# Nanobody variants against a bacterial coil containing protein

Target, a coil containing protein from bacteria: MSEEVIKELEQRMAEIETLKSELWEQGQYDPMMEAEYWDCQIVIKQMKEGDQADVSDLEQKKHNGMIAAQQQIHKAAQEKK

Starting nanobody, numbered sequentially along the chain: EVQLVESGGGVVQPGRSLRLSCAASGFHIFIYTMHWVRQAPGKGLEWIGNISMRGTTFYNPSLKSLVTISRDDSTNTLYLQMNSLRAEDTAIYYCARSSFSSLDPSSFDYWGKGTLVTVSS

A model of the two together, with the target as the first chain:
């Protein structure tokens, strides 16, 4: 069970990376895709190491990725004006 | 094969509570963002709320005091608890899965067939 869930999460991360690359080439950014990518990493770590695993670095990467995507949306909107 | 099947709808008196269920198969709901959406007769889709992979819930501000979304990972089932039901809550209620963590219903990749809730005296 846990190995199947980990594989599904890893596949979803790969799908997000692919779609994110395609959308970014089109000037489309989504902070929620960043959140989902890092949530996959967090859940994988918790399944491998236990619910009390230290995920603080991953939470920071999630936060940073979401902010970076939001900043790109803001920059893209300003350039089109 | 991914399937979502809603149940628990029916006729209920105003002021009562009702809990809807959404049984999922073919995937694990706890690793997806799951949504509840409703459609009143003759109206468009209205997003009710969601529950994220890590259990965080978000709600349509107009419905927040009336609804609670939860899930049971061991039974792979999503729930919508509705309280203080009013006639305007009459609608077909759908559960849906996001293709990504998006709030736009056009981005949801799997939908249930819906369950009808009628609030009538």
């Amino acid at each position: 069970m846990s190995e199947e869930v980990i594989k599904e999460l890893e596949q979803r991360m790969a799908e997000i990376e692919t779609l994110k690359s395609e959308l970014w080439e089109q000037g489309q950014y989504d902070p929620m895709m960043e959140a989902e990518y890092w949530d996959c990493q967090i859940v994988i770590k918790q399944m491998k190491e236990g619910d009390q695993a230290d995920v603080s670095d991953l939470e920071q990467k999630k936060h940073n990725g979401m902010i970076a995507a939001q900043q790109q949306i803001h920059k893209a909107a300003q350039e089109k004006k | 094969e991914v399937q979502l099947v809603e149940s628990g709808g029916g006729v209920v008196q105003p002021g009562r509570s009702l809990r809807l269920s959404c049984a999922a198969s073919g995937f694990h709901i706890f690793i997806y963002t799951m949504h509840w959406v409703r459609q009143a007769p003759g109206k468009g889709l209205e997003w009710i709320g969601n529950i994220s992979m890590r259990g965080t819930t978000f709600y349509n501000p107009s419905l927040k005091s009336l609804v609670t979304i939860s899930r049971d990972d061991s039974t792979n089932t999503l729930y919508l608890q509705m309280n203080s039901l009013r006639a305007e809550d009459t609608a077909i209620y759908y559960c849906a899965r996001s293709s990504f963590s998006s709030l736009d219903p056009s981005s949801f990749d799997y939908w249930g067939k819906g369950t009808l809730v009628t609030v009538s005296s």

All structures and binding effects described here were computed, and none was measured.

## Variant 1: S52M

S52M in CDR2 sent computed binding sharply up. Ser52 had made no consistent contact, whereas Met52 packed against target Met32, Ala35 and Glu36, probably filling space that serine could not reach. The pose also shifted, bringing binder Trp47 onto target Ile73 and binder Thr56 into a hydrogen bond with target Lys62. This variant became the template.

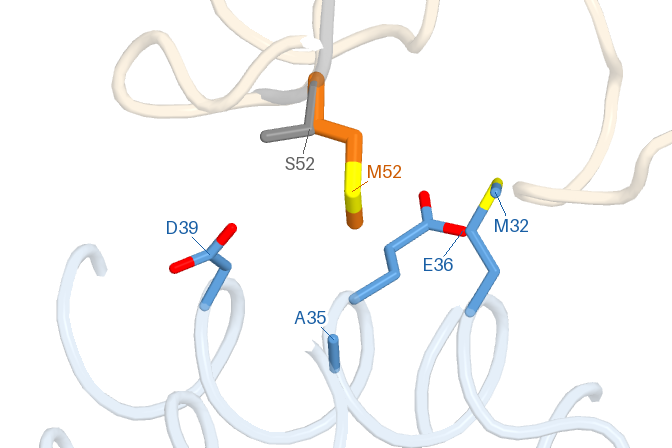
S52M near target Met32, Ala35 and Glu36, with the old binder laid onto the new pose (old side chain gray, new orange, target residues blue). Each close-up shows one of several predicted models, with close polar atoms joined by dashes; a bond that most other predictions lack is treated as absent in the text.

## Variant 2: S101R

The CDR3 mutation S101R scored below the template and was dropped. Ser101 had hydrogen-bonded to target Glu36 through both side chain and backbone, and its backbone had paired with that of target Met33. Arg101 lost these bonds and lay against target Leu19, suggesting that it was too long for the serine's site.

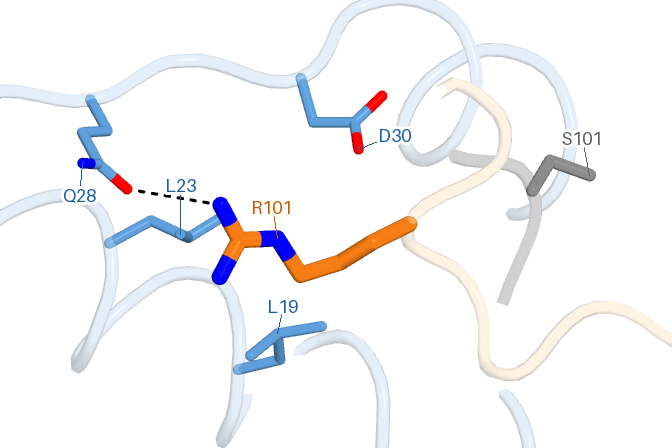
S101R near target Leu19, Leu23, Gln28 and Asp30, with the old binder overlaid on the new pose.

## Variant 3: M52L, T56S, F100P

M52L and T56S in CDR2, with F100P in CDR3, left computed binding about level. Leu52 kept only target Met32, and Ser56 lost target Lys62 and Met66, but Pro100 still covered target Glu15, Ile16 and Leu19. A new hydrogen bond from binder Ser99 to target Arg12 may have offset the losses. The template was unchanged.

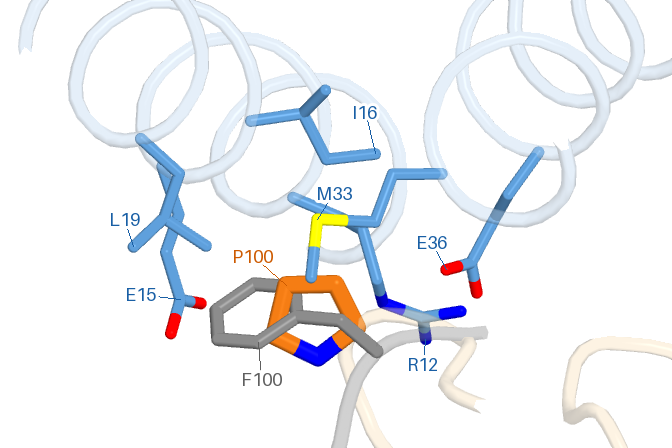
F100P beside target Arg12, Glu15, Ile16 and Leu19.

## Variant 4: I31K, Y32N

The CDR1 pair I31K and Y32N came out far behind in the prediction and was discarded. Ile31 had packed against target Val5, Glu8 and Leu9, while Tyr32 had hydrogen-bonded to Glu8 and leaned on Arg12. The variant could not be placed reliably, perhaps because the polar replacements suited the helix's nonpolar patch poorly.

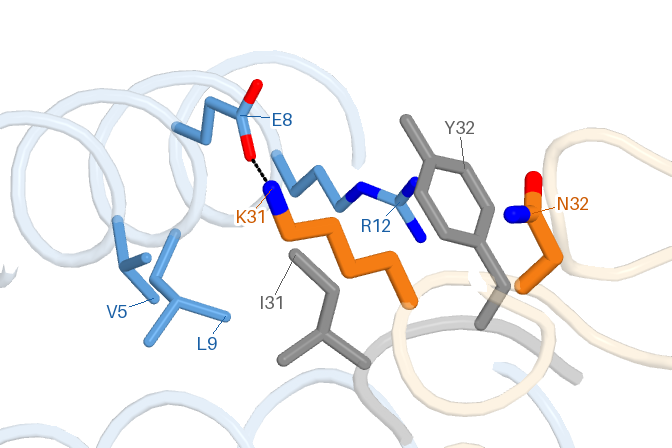
I31K and Y32N with target Val5, Glu8, Leu9 and Arg12.

## Variant 5: N50G, S101G

With N50G in CDR2 and S101G in CDR3, computed binding went down. Asn50 had only grazed target Met32, and Gly50 made no lasting contact. Gly101 kept the backbone hydrogen bond to target Glu36 but had no hydroxyl to offer it. That loss was a plausible cause, though neither mutation was tested alone. Neither was kept.

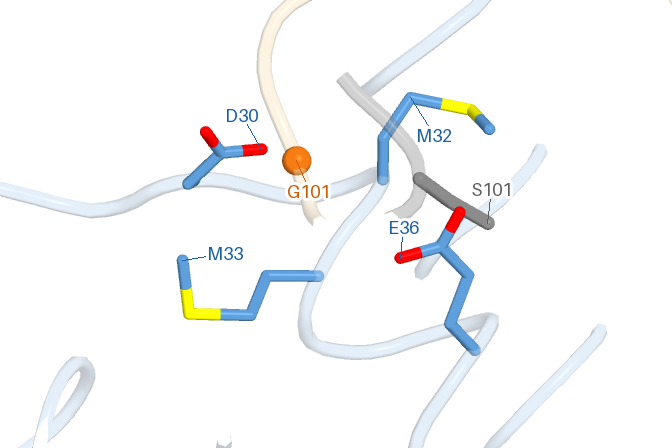
S101G near target Met32, Met33 and Glu36, with the old binder overlaid on the new pose.

## Variant 6: R54K, S101D

R54K in CDR2 plus S101D in CDR3 scored far below the template, which stayed in place. Arg54 had formed salt bridges with target Asp39 and Glu59; Lys54 lost both and hydrogen-bonded to target Gln46. Asp101 traded the serine's hydrogen bonds for a negative charge beside target Glu36. Both mutations probably weakened the fit to this acidic surface.

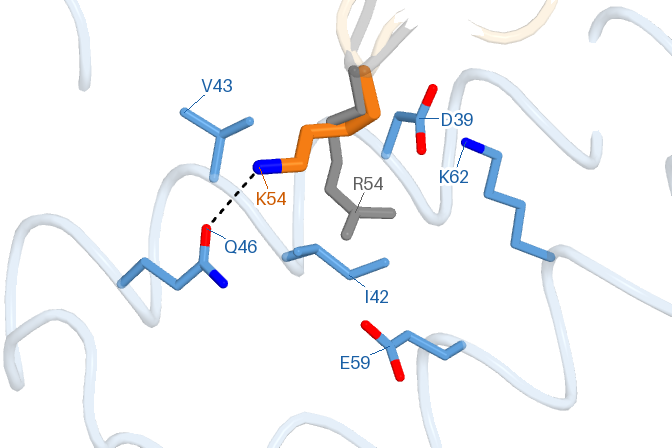
R54K among target Asp39, Gln46, Glu59 and Lys62.

## Variant 7: I31P, Y32L, Y59S

Combining I31P and Y32L in CDR1 with Y59S in CDR2 lowered computed binding. Pro31 retained only target Leu9 and lost the backbone hydrogen bond to Arg12, while Leu32 no longer engaged the target. Tyr59 had merely brushed target Ile73, so the loosened CDR1 seemed the likelier cause. The set was dropped.

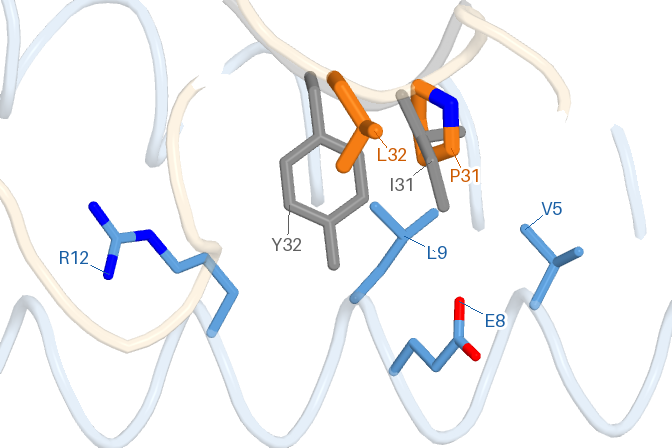
I31P and Y32L beside target Val5, Glu8, Leu9 and Arg12.

## Variant 8: I29F, L103T

I29F in CDR1 and L103T in CDR3 came out ahead in the prediction, and both entered the template. Neither residue at binder position 29 made a consistent target contact, and Thr103 kept target Met32 but lost Ile73. Binder His28 regained target Val5, while binder Tyr32 lost its hydrogen bond to target Glu8. These contacts did not explain the gain.

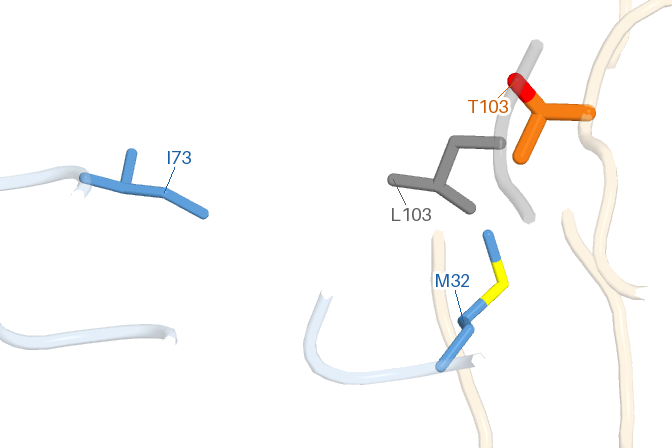
L103T with target Met32 and Ile73.

## Variant 9: F30Y, Y32F, N50I

The variant carrying F30Y and Y32F in CDR1 and N50I in CDR2 scored below the new template and was set aside. Tyr30 remained at the fringe of the interface, Phe32 lay against target Arg12 as tyrosine had, and Ile50 made firmer contact with target Met32. Nothing in these contacts accounted for the decline.

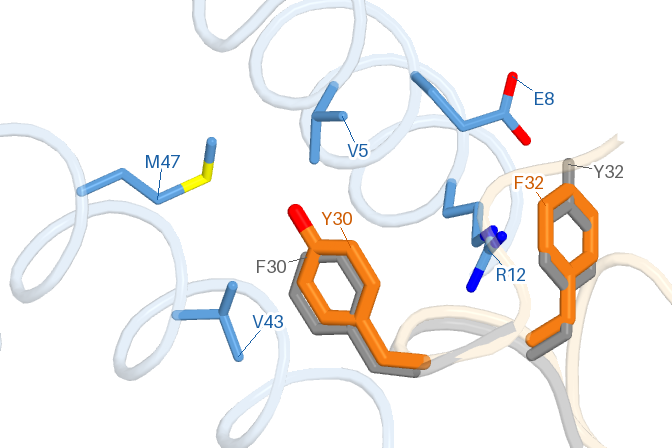
Y32F and F30Y near target Val5, Arg12, Val43 and Met47.

## Variant 10: T56S, F58L, S99K

After T56S and F58L in CDR2 and S99K in CDR3, computed binding went up. Ser56 kept the hydrogen bond to target Lys62 and added packing with Met66. Phe58 had rested on target Pro31 and Met32, whereas Leu58 spanned Met32, Gln70 and Ile73, possibly a closer fit to this largely nonpolar patch. Lys99, like the serine before it, only skimmed the target. No mutation could be credited alone, and all three joined the template.

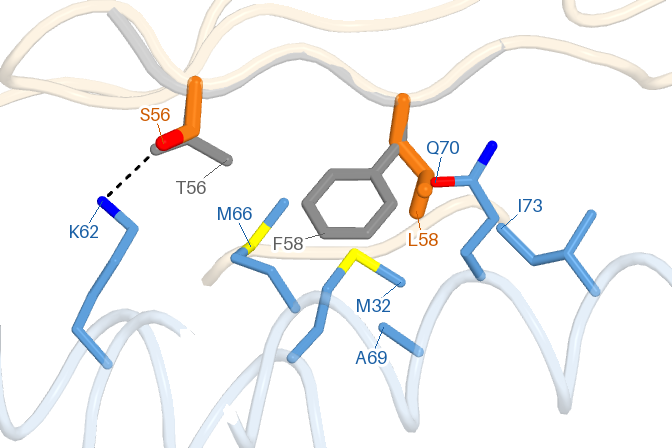
F58L and T56S near target Met32, Lys62, Met66, Gln70 and Ile73, with the old binder overlaid on the new pose.

## Variant 11: I31L, S101E

I31L in CDR1 with S101E in CDR3 fell behind in the prediction and was not kept. Leu31 reproduced the isoleucine's contacts. Glu101, however, lost the hydrogen bonds to target Glu36 and touched only Met33. A longer, acidic side chain at a site facing glutamate was the more likely problem.

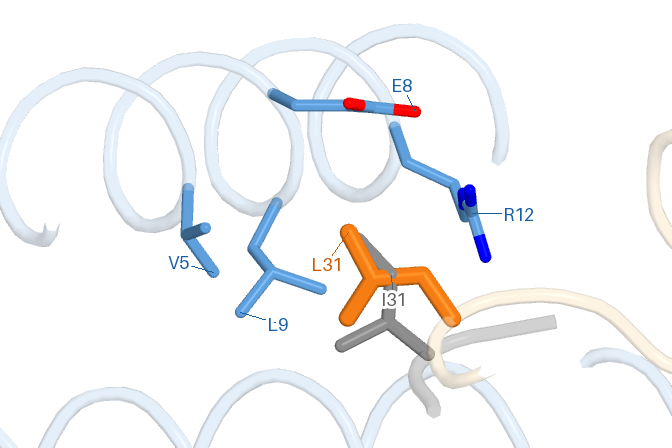
I31L against target Val5, Glu8, Leu9 and Arg12.

## Variant 12: L58T, T103N

L58T in CDR2 and T103N in CDR3 scored about even with the template, which was retained. Both old residues had packed against target Met32 and Ile73, and their more polar replacements largely let go. Binder Ser56 also lost its hydrogen bond to target Lys62. Why these losses cost so little was unclear.

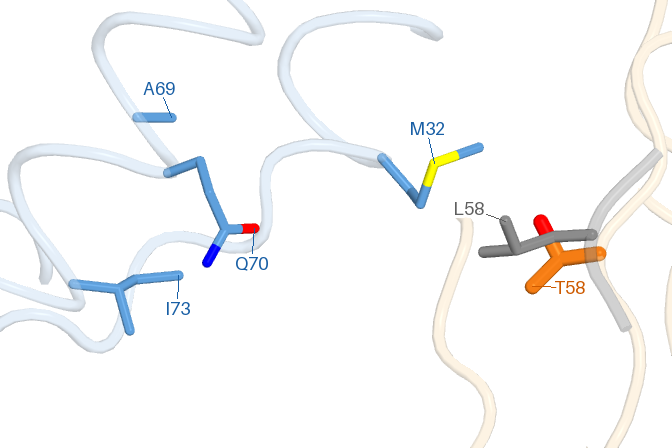
L58T near target Met32, Ala69, Gln70 and Ile73.

## Variant 13: S56F

The single CDR2 mutation S56F brought computed binding down and was discarded. Phe56 lay against target Lys62 but could not form the serine's hydrogen bond, and it lost target Met66. Binder Met53 and Arg54 also shed some packing, suggesting that the bulky ring disturbed the loop.

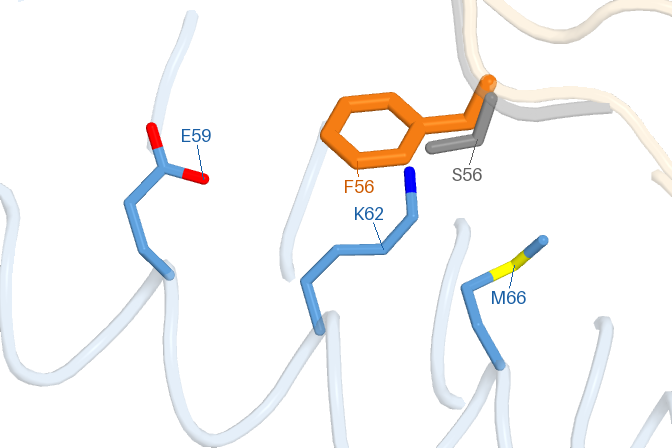
S56F beside target Glu59, Lys62 and Met66.

## Variant 14: S56T, S102G

S56T in CDR2, paired with S102G in CDR3, scored below the template. Thr56 lost the hydrogen bond to target Lys62, and binder Leu58 came off target Gln70 and Ile73. Gly102 gave up only a glancing contact with target Met32, but may have made its loop more flexible. Either mutation could have contributed, and neither was carried forward.

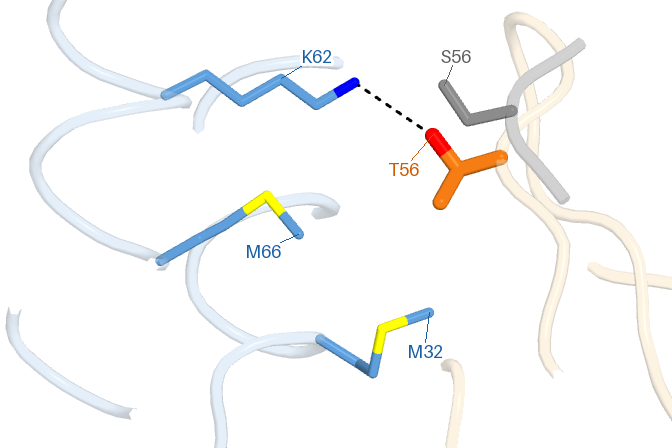
S56T with target Met32, Lys62 and Met66.

## Variant 15: T103Y

T103Y in CDR3 made little difference to computed binding. Tyr103 packed against target Met32 and Ile73 just as threonine had, so the site apparently had room for a ring without gaining from it. The template kept Thr103.

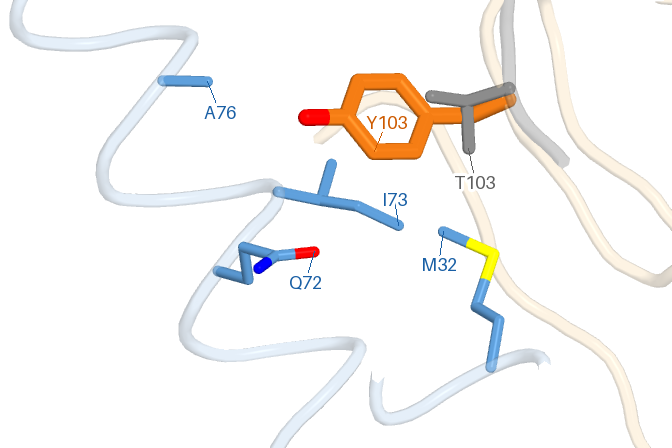
T103Y near target Met32, Gln72, Ile73 and Ala76.

## Variant 16: I31W, M53G

I31W in CDR1 and M53G in CDR2 ended far behind in the prediction and were dropped. No dependable pose emerged. Tryptophan may have been too large for the isoleucine's place against target Val5, Glu8 and Leu9, while glycine removed the side chain that had spanned target Leu9 and Asp39.

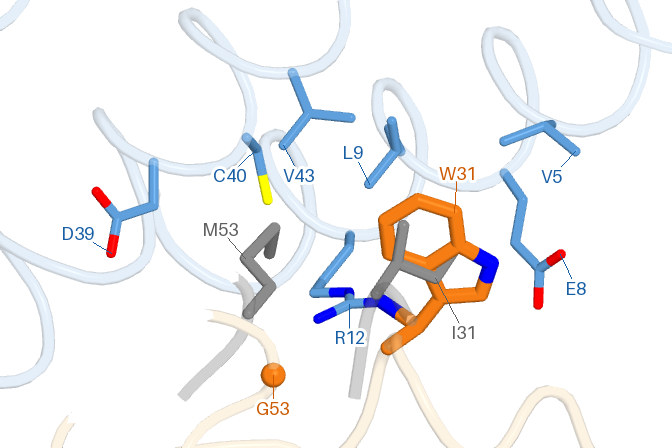
I31W and M53G with target Val5, Leu9, Arg12 and Asp39.

## The best design and what the predictions favored

Variant 10 was the best overall, with computed binding far above the start. It carried I29F, S52M, T56S, F58L, S99K and L103T.

Its sequence: EVQLVESGGGVVQPGRSLRLSCAASGFHFFIYTMHWVRQAPGKGLEWIGNIMMRGSTLYNPSLKSLVTISRDDSTNTLYLQMNSLRAEDTAIYYCARSKFSSTDPSSFDYWGKGTLVTVSS

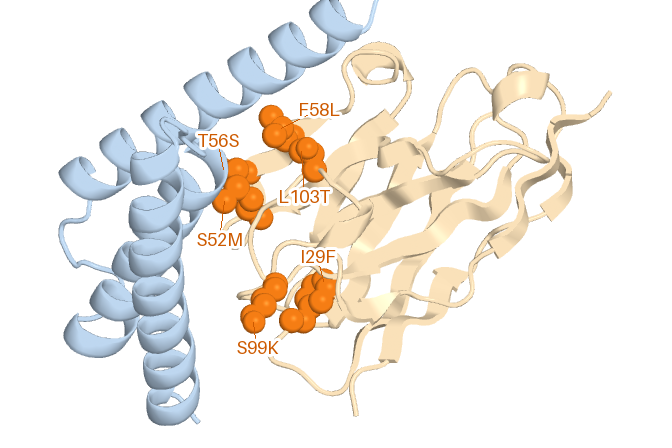
The whole final complex, with the target pale blue, the binder pale orange and side chains that differ from the start as orange spheres.

The predictions favored nonpolar packing along the target's helices, combined with well-placed polar partners for its acids. The clearest gain came from methionine at binder position 52, which ended against target Ala35, Glu36 and Met66; leucine there was tolerated in combination. Binder Ile31, Tyr32 and Phe100 covered the target helix from Val5 to Leu19, and binder Met53 linked target Leu9 to Asp39.

Among the binder's polar residues, the predictions favored a small hydroxyl side chain at 101 for target Glu36, arginine at 54 for target Asp39 and Glu59, and serine at 56 beside target Lys62. Binder positions 58 and 103, facing target Met32 and Ile73, were more forgiving.

The predictions disfavored arginine at binder position 101 and phenylalanine at 56. With less certainty, because the mutations came in groups, they also disfavored acids or glycine at 101, lysine at 54, glycine at 53, replacing Tyr32, and charged, very bulky or proline residues at 31.